# Side-chain swaps in an antibody against a Providencia glutaredoxin domain

The target was a glutaredoxin domain-containing protein from Providencia, possibly a single domain of it: MENKLSQNVIIYTTPTCPDCRQLKEWLTKMYIPFEERDLTDPHIMAEAKARTGVRVAPITLIGDKVFYGTFISQKPDLIVALGL

The starting binder was an antibody Fv: VH: QVQLVESGGGVVRPGRSLRLSCAASGFTLSDYFMNWVRQAPGKGLEWVAYINHWFGRTYYRDSVKGRFTISRDDSKNTLYLQMNSLRTEDTAVYYCARDVEKWGEDDIPYSYMDVWGLGTTVTVSS VL: DIVMTQSPLSLSVTPGEPASISCRSSQSLVFSGGHSDLDWYLQKPGHSPQLLIYLVSNRFSGVPDRFSGSGSGTEYTLKISRVEAEDVGVYYCMQVMLTPLTFGQGTKLEIK

Modelled complex:
């Protein structure tokens, strides 16, 4: 079984954000590797805003594509972007 | 007492430059995001740019990108807007505004502009 | 860009009567926990804007409790339970979720 391992998934989260937890749980369940960046770090917050223009959490980056809002609202678009 | 005072507005011809200043008192400017917001005569509010309190990262609305530069001088506790290649559509009252970044329940980030300056008028006309 | 659309653009109210201002966004402003980063500002005649409401429904310090905010998704409302003469001015909703940050067109409130 081959997985699309060439996709670069970065998530910007905070430690206790409920939709951040849901996003991480779903990506883990689907065996999608990701890098987590903690928005409570000021360097990371500045990076996220500069890269995406988004000022809320969670944020999902897949290559150049940006997804934000609640997990449930992101999920359909994440499915498409990840080829699931 | 927290206060923001803008200056540097004036009347200029298209293609010229102006530098606006926003002097902060009663707080340390580099502890906050700072915004410029403008209002054309008889029109509504329009966000122009902000500068991040960490590392000075900046963001601009598309219509001013490449022409305007937001910056700050922490030693003077002053925010600036350098406006180059001015156009008639840049005519407005320019406000600086302090942006307070907060952490809500469950570490959600949010923000609002709690302190505004009095505004300085920029008129670009031929 | 997120377009914010206010309605009505102008409102004339008898003192002591209620007023209601709506604000619609071109996309959902809802993020984690069901919150929306939507604020309301008042610009009194001849003055700079002042914050009234943040995070949809929270009154800023010193704002009278006759002001209230509500909404979710793409629809938000500011209500004034009993309009007073000092409430005259232009009201703006603002989304602060995505750059460029955007305001509604403004709603001018006048006293009859």
């Amino acid at each position: 079984m081959e997985n699309k391992l060439s996709q670069n998934v970065i998530i910007y989260t905070t430690p206790t954000c409920p939709d951040c937890r849901q996003l991480k749980e779903w990506l883990t369940k689907m065996y999608i590797p990701f890098e987590e960046r903690d928005l409570t770090d000021p360097h990371i917050m500045a990076e996220a805003k500069a890269r995406t223009g988004v000022r809320v959490a969670p944020i999902t980056l897949i290559g150049d594509k940006v997804f934000y809002g609640t997990f449930i609202s992101q999920k359909p678009d994440l499915i498409v972007a990840l080829g699931l | 007492q927290v206060q923001l005072v803008e200056s540097g507005g004036g009347v200029v011809r298209p293609g010229r430059s102006l530098r606006l200043s926003c002097a902060a008192s009663g707080f340390t400017l580099s502890d906050y995001f700072m915004n410029w917001v403008r209002q054309a005569p008889g029109k509504g509010l329009e966000w122009v740019a902000y500068i991040n309190h960490w590392f000075g990262r900046t963001y601009y609305r598309d219509s001013v990108k490449g022409r305007f530069t937001i910056s700050r001088d922490d030693s003077k506790n002053t925010l600036y807007l350098q406006m180059n290649s001015l156009r008639t559509e840049d005519t407005a009252v320019y406000y600086c505004a302090r942006d307070v970044e907060k952490w809500g329940e469950d570490d959600i980030p949010y923000s609002y502009m709690d302190v505004w300056g009095l505004g300085t008028t920029v008129t670009v006309s031929s | 860009d997120i377009v914010m659309t206010q309605s009505p653009l102008s409102l004339s109210v008898t003192p002591g009567e209620p007023a209601s201002i709506s604000c619609r966004s071109s996309q959902s402003l809802v993020f984690s926990g069901g919150h929306s980063d939507l604020d309301w500002y008042l610009q009194k005649p001849g003055h700079s804007p002042q914050l009234l409401i943040y995070l949809v429904s929270n009154r800023f310090s010193g704002v009278p409790d006759r002001f209230s905010g509500s909404g979710s998704g793409t629809e938000y409302t500011l209500k004034i339970s009993r309009v007073e003469a000092e409430d005259v001015g232009v009201y703006y909703c603002m989304q602060v979720m995505l750059t460029p940050l955007t305001f509604g067109q403004g709603t001018k409130l006048e006293i009859k």

Residues are numbered sequentially along each chain, without an antibody numbering scheme. All structures and binding outcomes here came from computation, and none was measured.

The site on the target spanned the stretch from T14 to C20, a region from L39 to T52 that is largely helical, the loop from G53 to P58, and Y68 to T70. In the starting model, heavy-chain CDR-H1 and CDR-H2 faced the helix bearing target P42, H43 and K49, while CDR-H3 reached over to target T14 through P18. The light chain met target D19 and Y68, and both chains converged on target R55 and V56. Each candidate was built on the best design so far, called the working design, and compared with it.

Candidate 1. According to the model, light-chain M97D likely diminished binding by a wide margin. This CDR-L3 methionine had rested against target V56 and Y68 while its backbone hydrogen-bonded to the backbone of target R55. The variant could not be placed reliably, so its contacts were unknown. A short, charged aspartate was probably a poor substitute on that nonpolar patch.

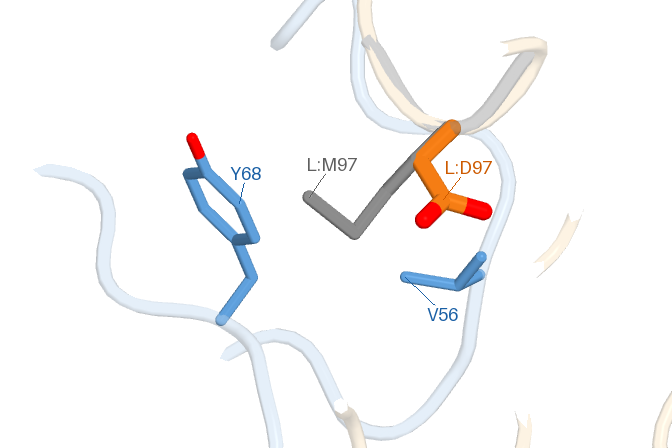
Light-chain M97D overlaid on the earlier pose near target V56 and Y68, with the old side chain gray, the new one orange and target residues blue. Dashes in these pictures mark polar contacts in a single prediction; the text goes by what most predictions agree on, which may be fewer bonds.

Candidate 2. The modeling suggested that light-chain S32Y greatly loosened binding. In CDR-L1, the serine had hydrogen-bonded to the side chain and backbone of target D19, and its own backbone had paired with that of target A57. No trustworthy pose emerged with tyrosine. It keeps a hydroxyl, but carries it at the end of a large ring that may not have fitted this close polar junction.

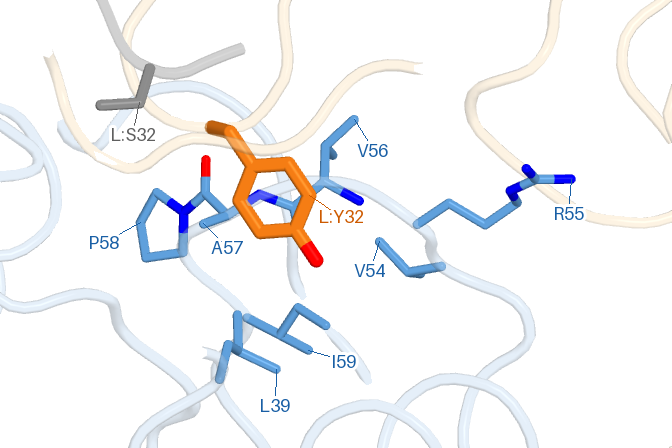
Light-chain S32Y superimposed on the earlier pose, beside target L39 and V54 through I59.

Candidate 3. The prediction for heavy-chain Y59L/D99N was that it bound the target far worse. Y59 in CDR-H2 had only grazed target K49, whereas D99 in CDR-H3 had formed a salt bridge with target R55. The variant gave no dependable complex. Asparagine has roughly the shape of aspartate without its charge, making the salt bridge a natural suspect, but the effects of the two swaps could not be separated.

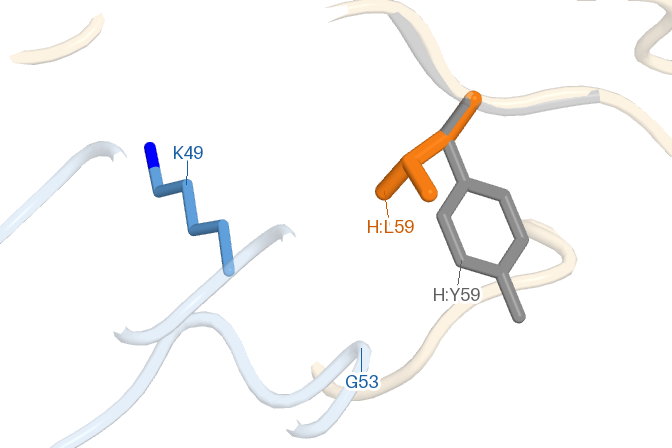
Heavy-chain Y59L laid over the earlier pose, with target K49 and G53.

Candidate 4. With heavy-chain D106I, the antibody likely ranked far below the working design as a binder. The backbone of this CDR-H3 aspartate had hydrogen-bonded to target T16 and to the backbone of C17, and the residue had leaned on target P18. The variant's placement was uncertain. Backbone bonds depend on loop shape, and a branched, nonpolar isoleucine may have favored a different one.

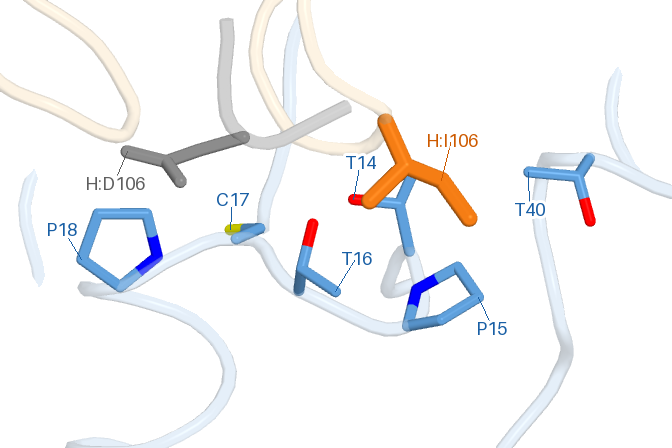
Heavy-chain D106I mapped onto the earlier pose, near target T14 through P18 and T40.

Candidate 5. Under heavy-chain N52E/W54V, interaction with the target was predicted to be stronger. Both positions lie in CDR-H2. Position 52 only brushed target A46, before and after. At position 54, tryptophan had touched target P42, while valine lay against both P42 and H43. Elsewhere, the backbone of light-chain V96 gained a hydrogen bond to target R55. The smaller valine may have let the antibody settle better against the helix, although neither swap was tested alone. The pair was carried forward.

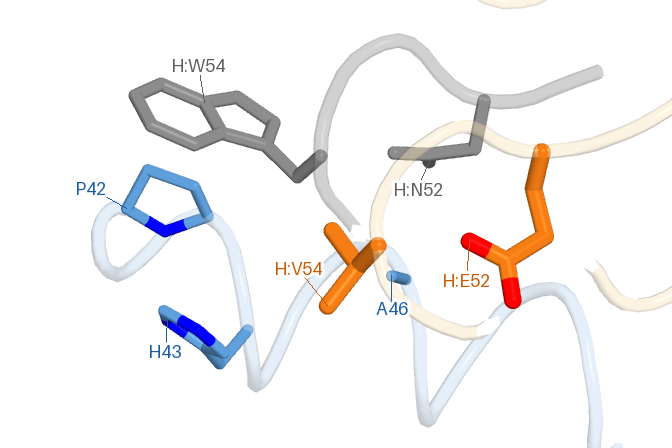
Heavy-chain N52E/W54V with target P42, H43 and A46.

Candidate 6. From what the model said, heavy-chain F55E likely enhanced binding a great deal. In the working design, this CDR-H2 phenylalanine made only glancing contact with target H43. Glutamate formed a hydrogen bond to that histidine. The likely benefit came from trading an underused hydrophobic ring for a polar group with a specific partner. F55E joined the working design.

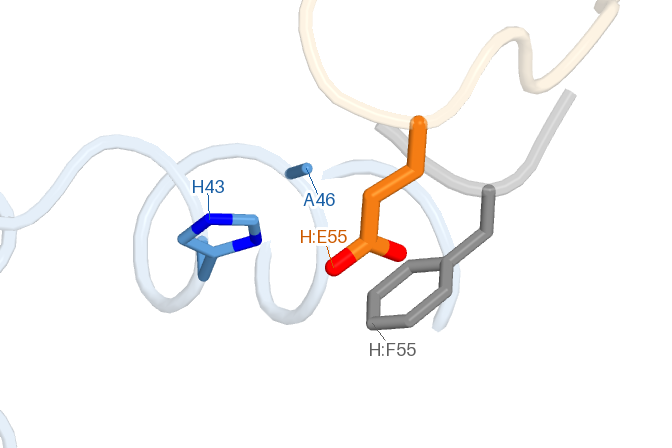
Heavy-chain F55E beside target H43 and A46.

Candidate 7. The modeled complex suggested that light-chain L98G sharply loosened binding. The CDR-L3 leucine had nestled against target V54 and Y68, but glycine merely skimmed target G53, V54 and R55. The heavy chain lost contacts too: the hydrogen bonds from Y50 to target R55 and from D107 to the target T16 backbone, and the packing of W103 against target L39. Removing the leucine probably took away a hydrophobic support that helped position both chains.

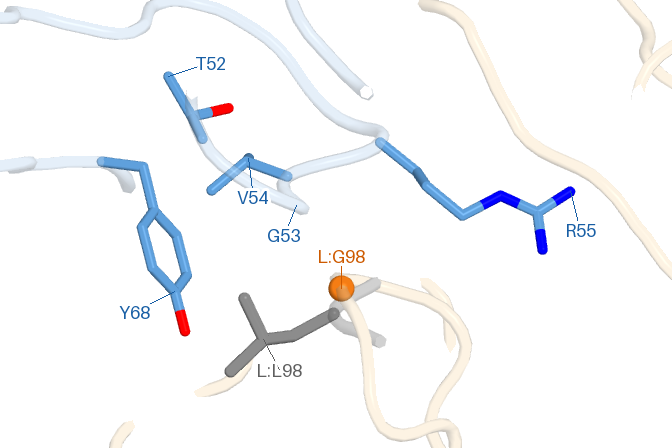
Light-chain L98G with target T52 through R55 and Y68.

Candidate 8. The variant combining heavy-chain P109R and light-chain Q27I was predicted to bind far worse. The CDR-H3 proline had sat against target M45 and V56. Arginine lay along target R55 and hydrogen-bonded to its backbone, bringing positive charges close together. In CDR-L1, isoleucine replaced the glutamine's hydrogen bond to target Y68 with nonpolar contact. New contacts appeared elsewhere, including a salt bridge from heavy-chain E52 to target K49, but others went, including those of heavy-chain V54 with target P42 and H43. Charge repulsion, the loss of proline's rigidity or the missing bond to Y68 could each have contributed.

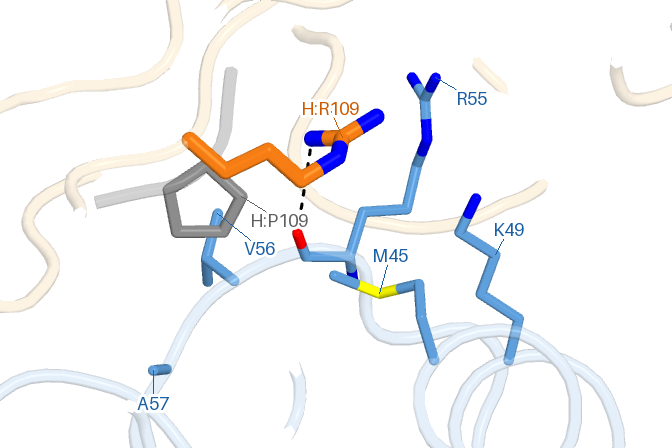
Heavy-chain P109R among target M45, K49, R55, V56 and A57.

Candidate 9. With light-chain D37V, the antibody likely fell far below the working design as a binder. Both the old and new CDR-L1 residues scarcely reached target V56, so direct contact did not explain the result. The losses were in CDR-H3, where heavy-chain D106 and D107 gave up backbone hydrogen bonds to target C17 and T14, respectively, and heavy-chain P109 came away from target V56. The aspartate may have helped hold that loop in place.

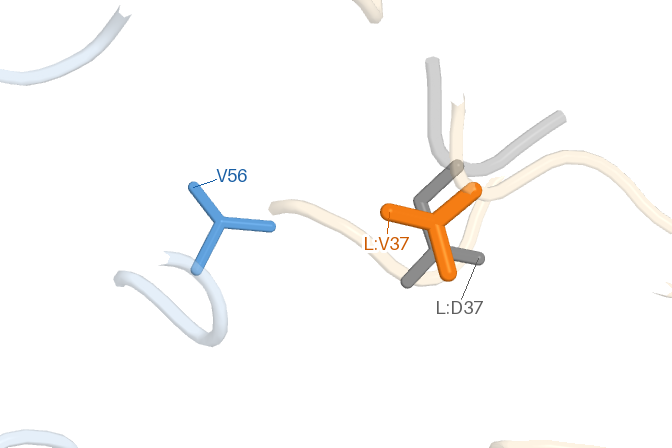
Light-chain D37V near target V56.

Candidate 10. Under heavy-chain E52S/W103G, interaction with the target was expected to be strongly disfavored. E52 had been at the fringe of target A46, while W103 in CDR-H3 had spread across target T14, L39, T40 and M45. The model found no convincing arrangement for the variant. Losing that broad aromatic surface seemed the likelier cause, though a contribution from E52S could not be excluded.

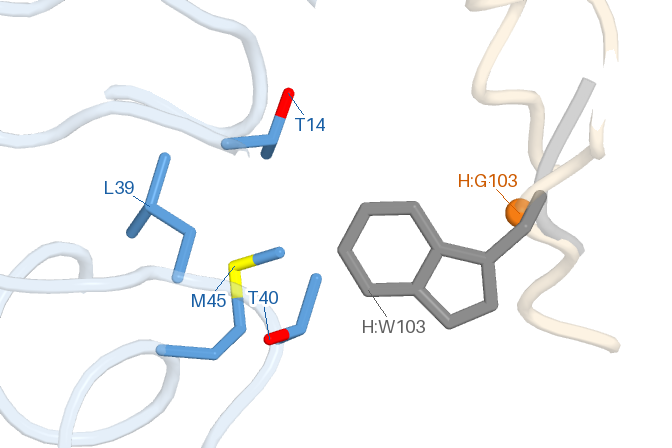
Heavy-chain W103G overlaid on the earlier pose, with target T14, L39, T40 and M45.

Candidate 11. By the model's account, heavy-chain D99P likely diminished binding severely. The swap removed the carboxylate that had paired with target R55, and no reliable pose remained. Together with candidate 3, this pointed to a need for negative charge here, although proline could also have distorted the base of CDR-H3.

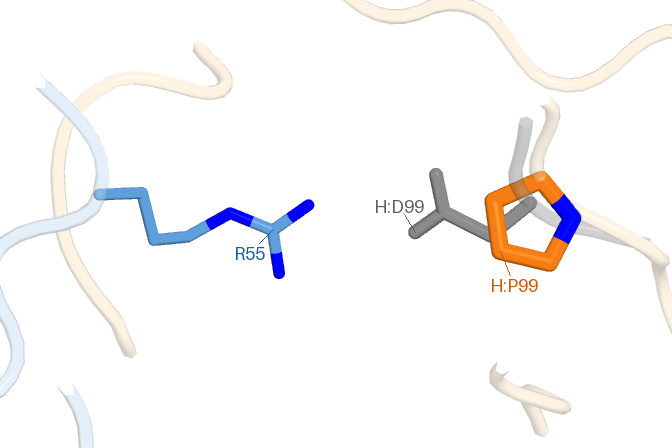
Heavy-chain D99P superimposed on the earlier pose beside target R55.

Candidate 12. The modeled complex suggested that light-chain V30A left binding about the same. Valine and alanine alike made only marginal contact with target G69 and T70, so this CDR-L1 side chain probably contributed little. Light-chain S32 picked up contact with target C17 without an evident benefit, and the swap was not kept.

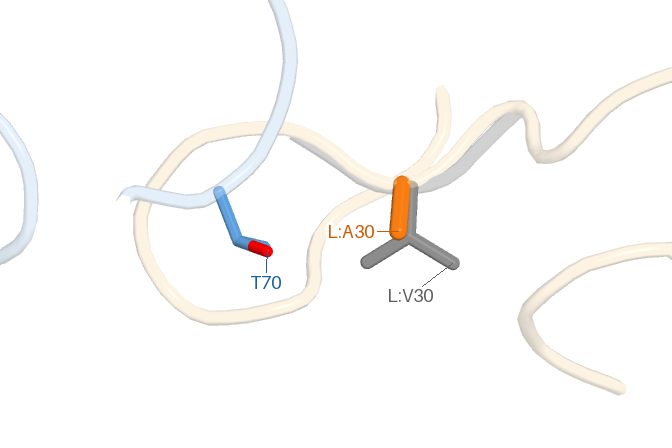
Light-chain V30A near target T70.

Candidate 13. The prediction for heavy-chain R57K was that it bound about as well as the working design. Lysine rested on target A50, just as the CDR-H2 arginine had. Both are long and positively charged, and the contact apparently did not require arginine's particular head group. The working design retained arginine.

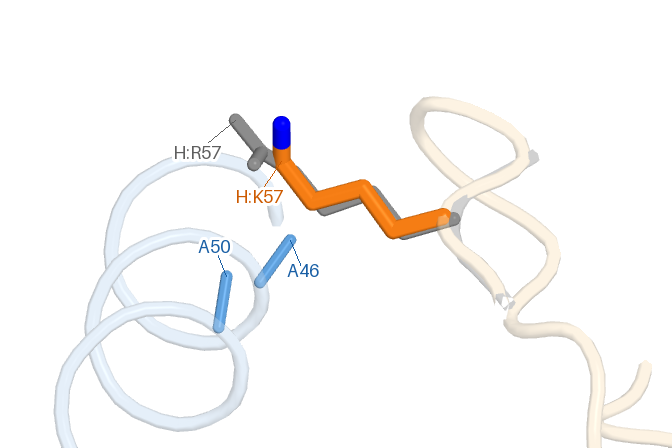
Heavy-chain R57K with target A46 and A50.

Candidate 14. With heavy-chain V54W/D106L, the antibody likely ranked far beneath the working design as a binder. The restored tryptophan touched target P42 but lost valine's contact with H43. Leucine at 106 kept the backbone hydrogen bond to target T16 and lay against T16 and P18, but the backbone pairing with target C17 disappeared. So did the hydrogen bonds from heavy-chain Y50 to target R55 and from heavy-chain D107 to the target T16 backbone. The result echoed candidate 4, which also put a hydrophobic residue at 106, though either swap could have been responsible.

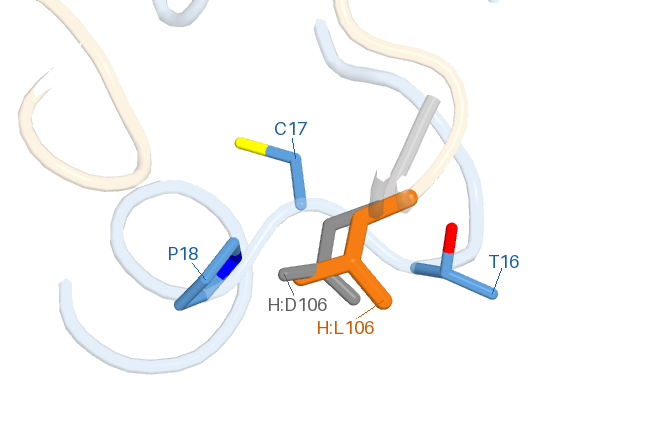
Heavy-chain D106L beside target T16, C17 and P18.

Candidate 15. Under heavy-chain F33D, interaction with the target was predicted to be more favorable. The CDR-H1 phenylalanine had leaned against target K49, and aspartate formed a salt bridge with it instead. Heavy-chain E55 also gained contact with target A46, while heavy-chain D107 lost its hydrogen bond to the target T16 backbone. Pairing with the lysine's charge was apparently worth more than covering it with a ring. The swap was kept.

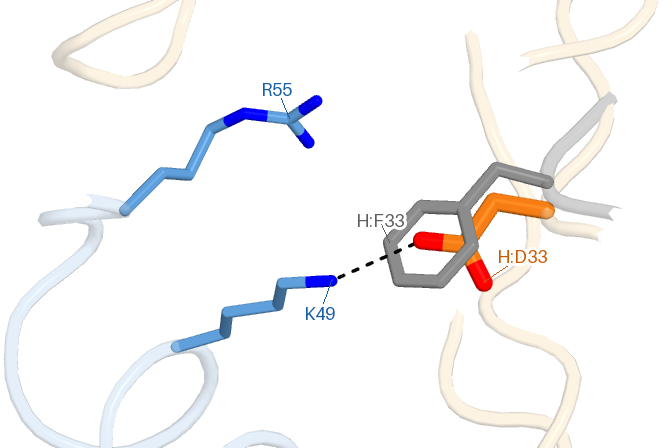
Heavy-chain F33D with target K49 and R55.

The best design overall carried heavy-chain F33D/N52E/W54V/F55E and an unchanged light chain. Its interface was modeled with confidence, and it was predicted to bind far better than the start.

Its sequence was: VH: QVQLVESGGGVVRPGRSLRLSCAASGFTLSDYDMNWVRQAPGKGLEWVAYIEHVEGRTYYRDSVKGRFTISRDDSKNTLYLQMNSLRTEDTAVYYCARDVEKWGEDDIPYSYMDVWGLGTTVTVSS VL: DIVMTQSPLSLSVTPGEPASISCRSSQSLVFSGGHSDLDWYLQKPGHSPQLLIYLVSNRFSGVPDRFSGSGSGTEYTLKISRVEAEDVGVYYCMQVMLTPLTFGQGTKLEIK

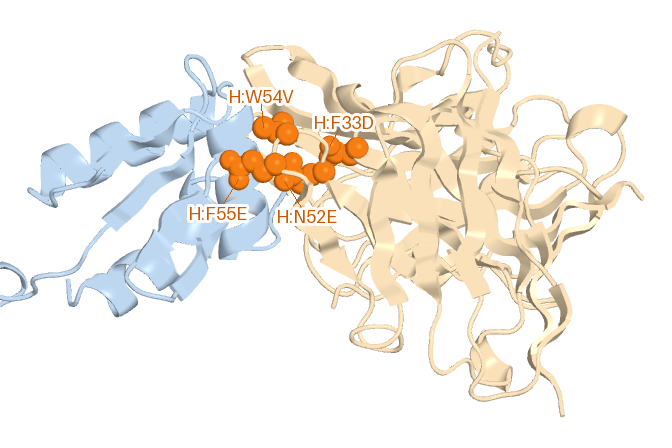
The whole final complex, with the target pale blue, the binder pale orange and the side chains of heavy-chain F33D/N52E/W54V/F55E as orange spheres.

Against this target, the predictions favored acidic side chains facing K49, H43 and R55. Single swaps supported heavy-chain D33 opposite target K49 and heavy-chain E55 opposite target H43, each in place of phenylalanine. Heavy-chain D99 paired with target R55, and both candidates that replaced it fared badly. Heavy-chain E52 and V54 were favored as a pair.

The predictions also favored nonpolar cover from light-chain M97 and L98 over target V54, V56 and Y68, and a small polar residue at light-chain 32 beside target D19. Heavy-chain W103 and P109 looked worth preserving, although each was changed only alongside another swap. Aspartate was preferred at heavy-chain 106 and light-chain 37, probably to keep CDR-H3 aligned with target T14 through P18. Light-chain 30 and heavy-chain 57 tolerated conservative swaps.

The changes to avoid, by these predictions, were charge or glycine on the nonpolar patch, bulk at light-chain 32, hydrophobic replacements for heavy-chain D106 or light-chain D37, and probably added positive charge next to target R55.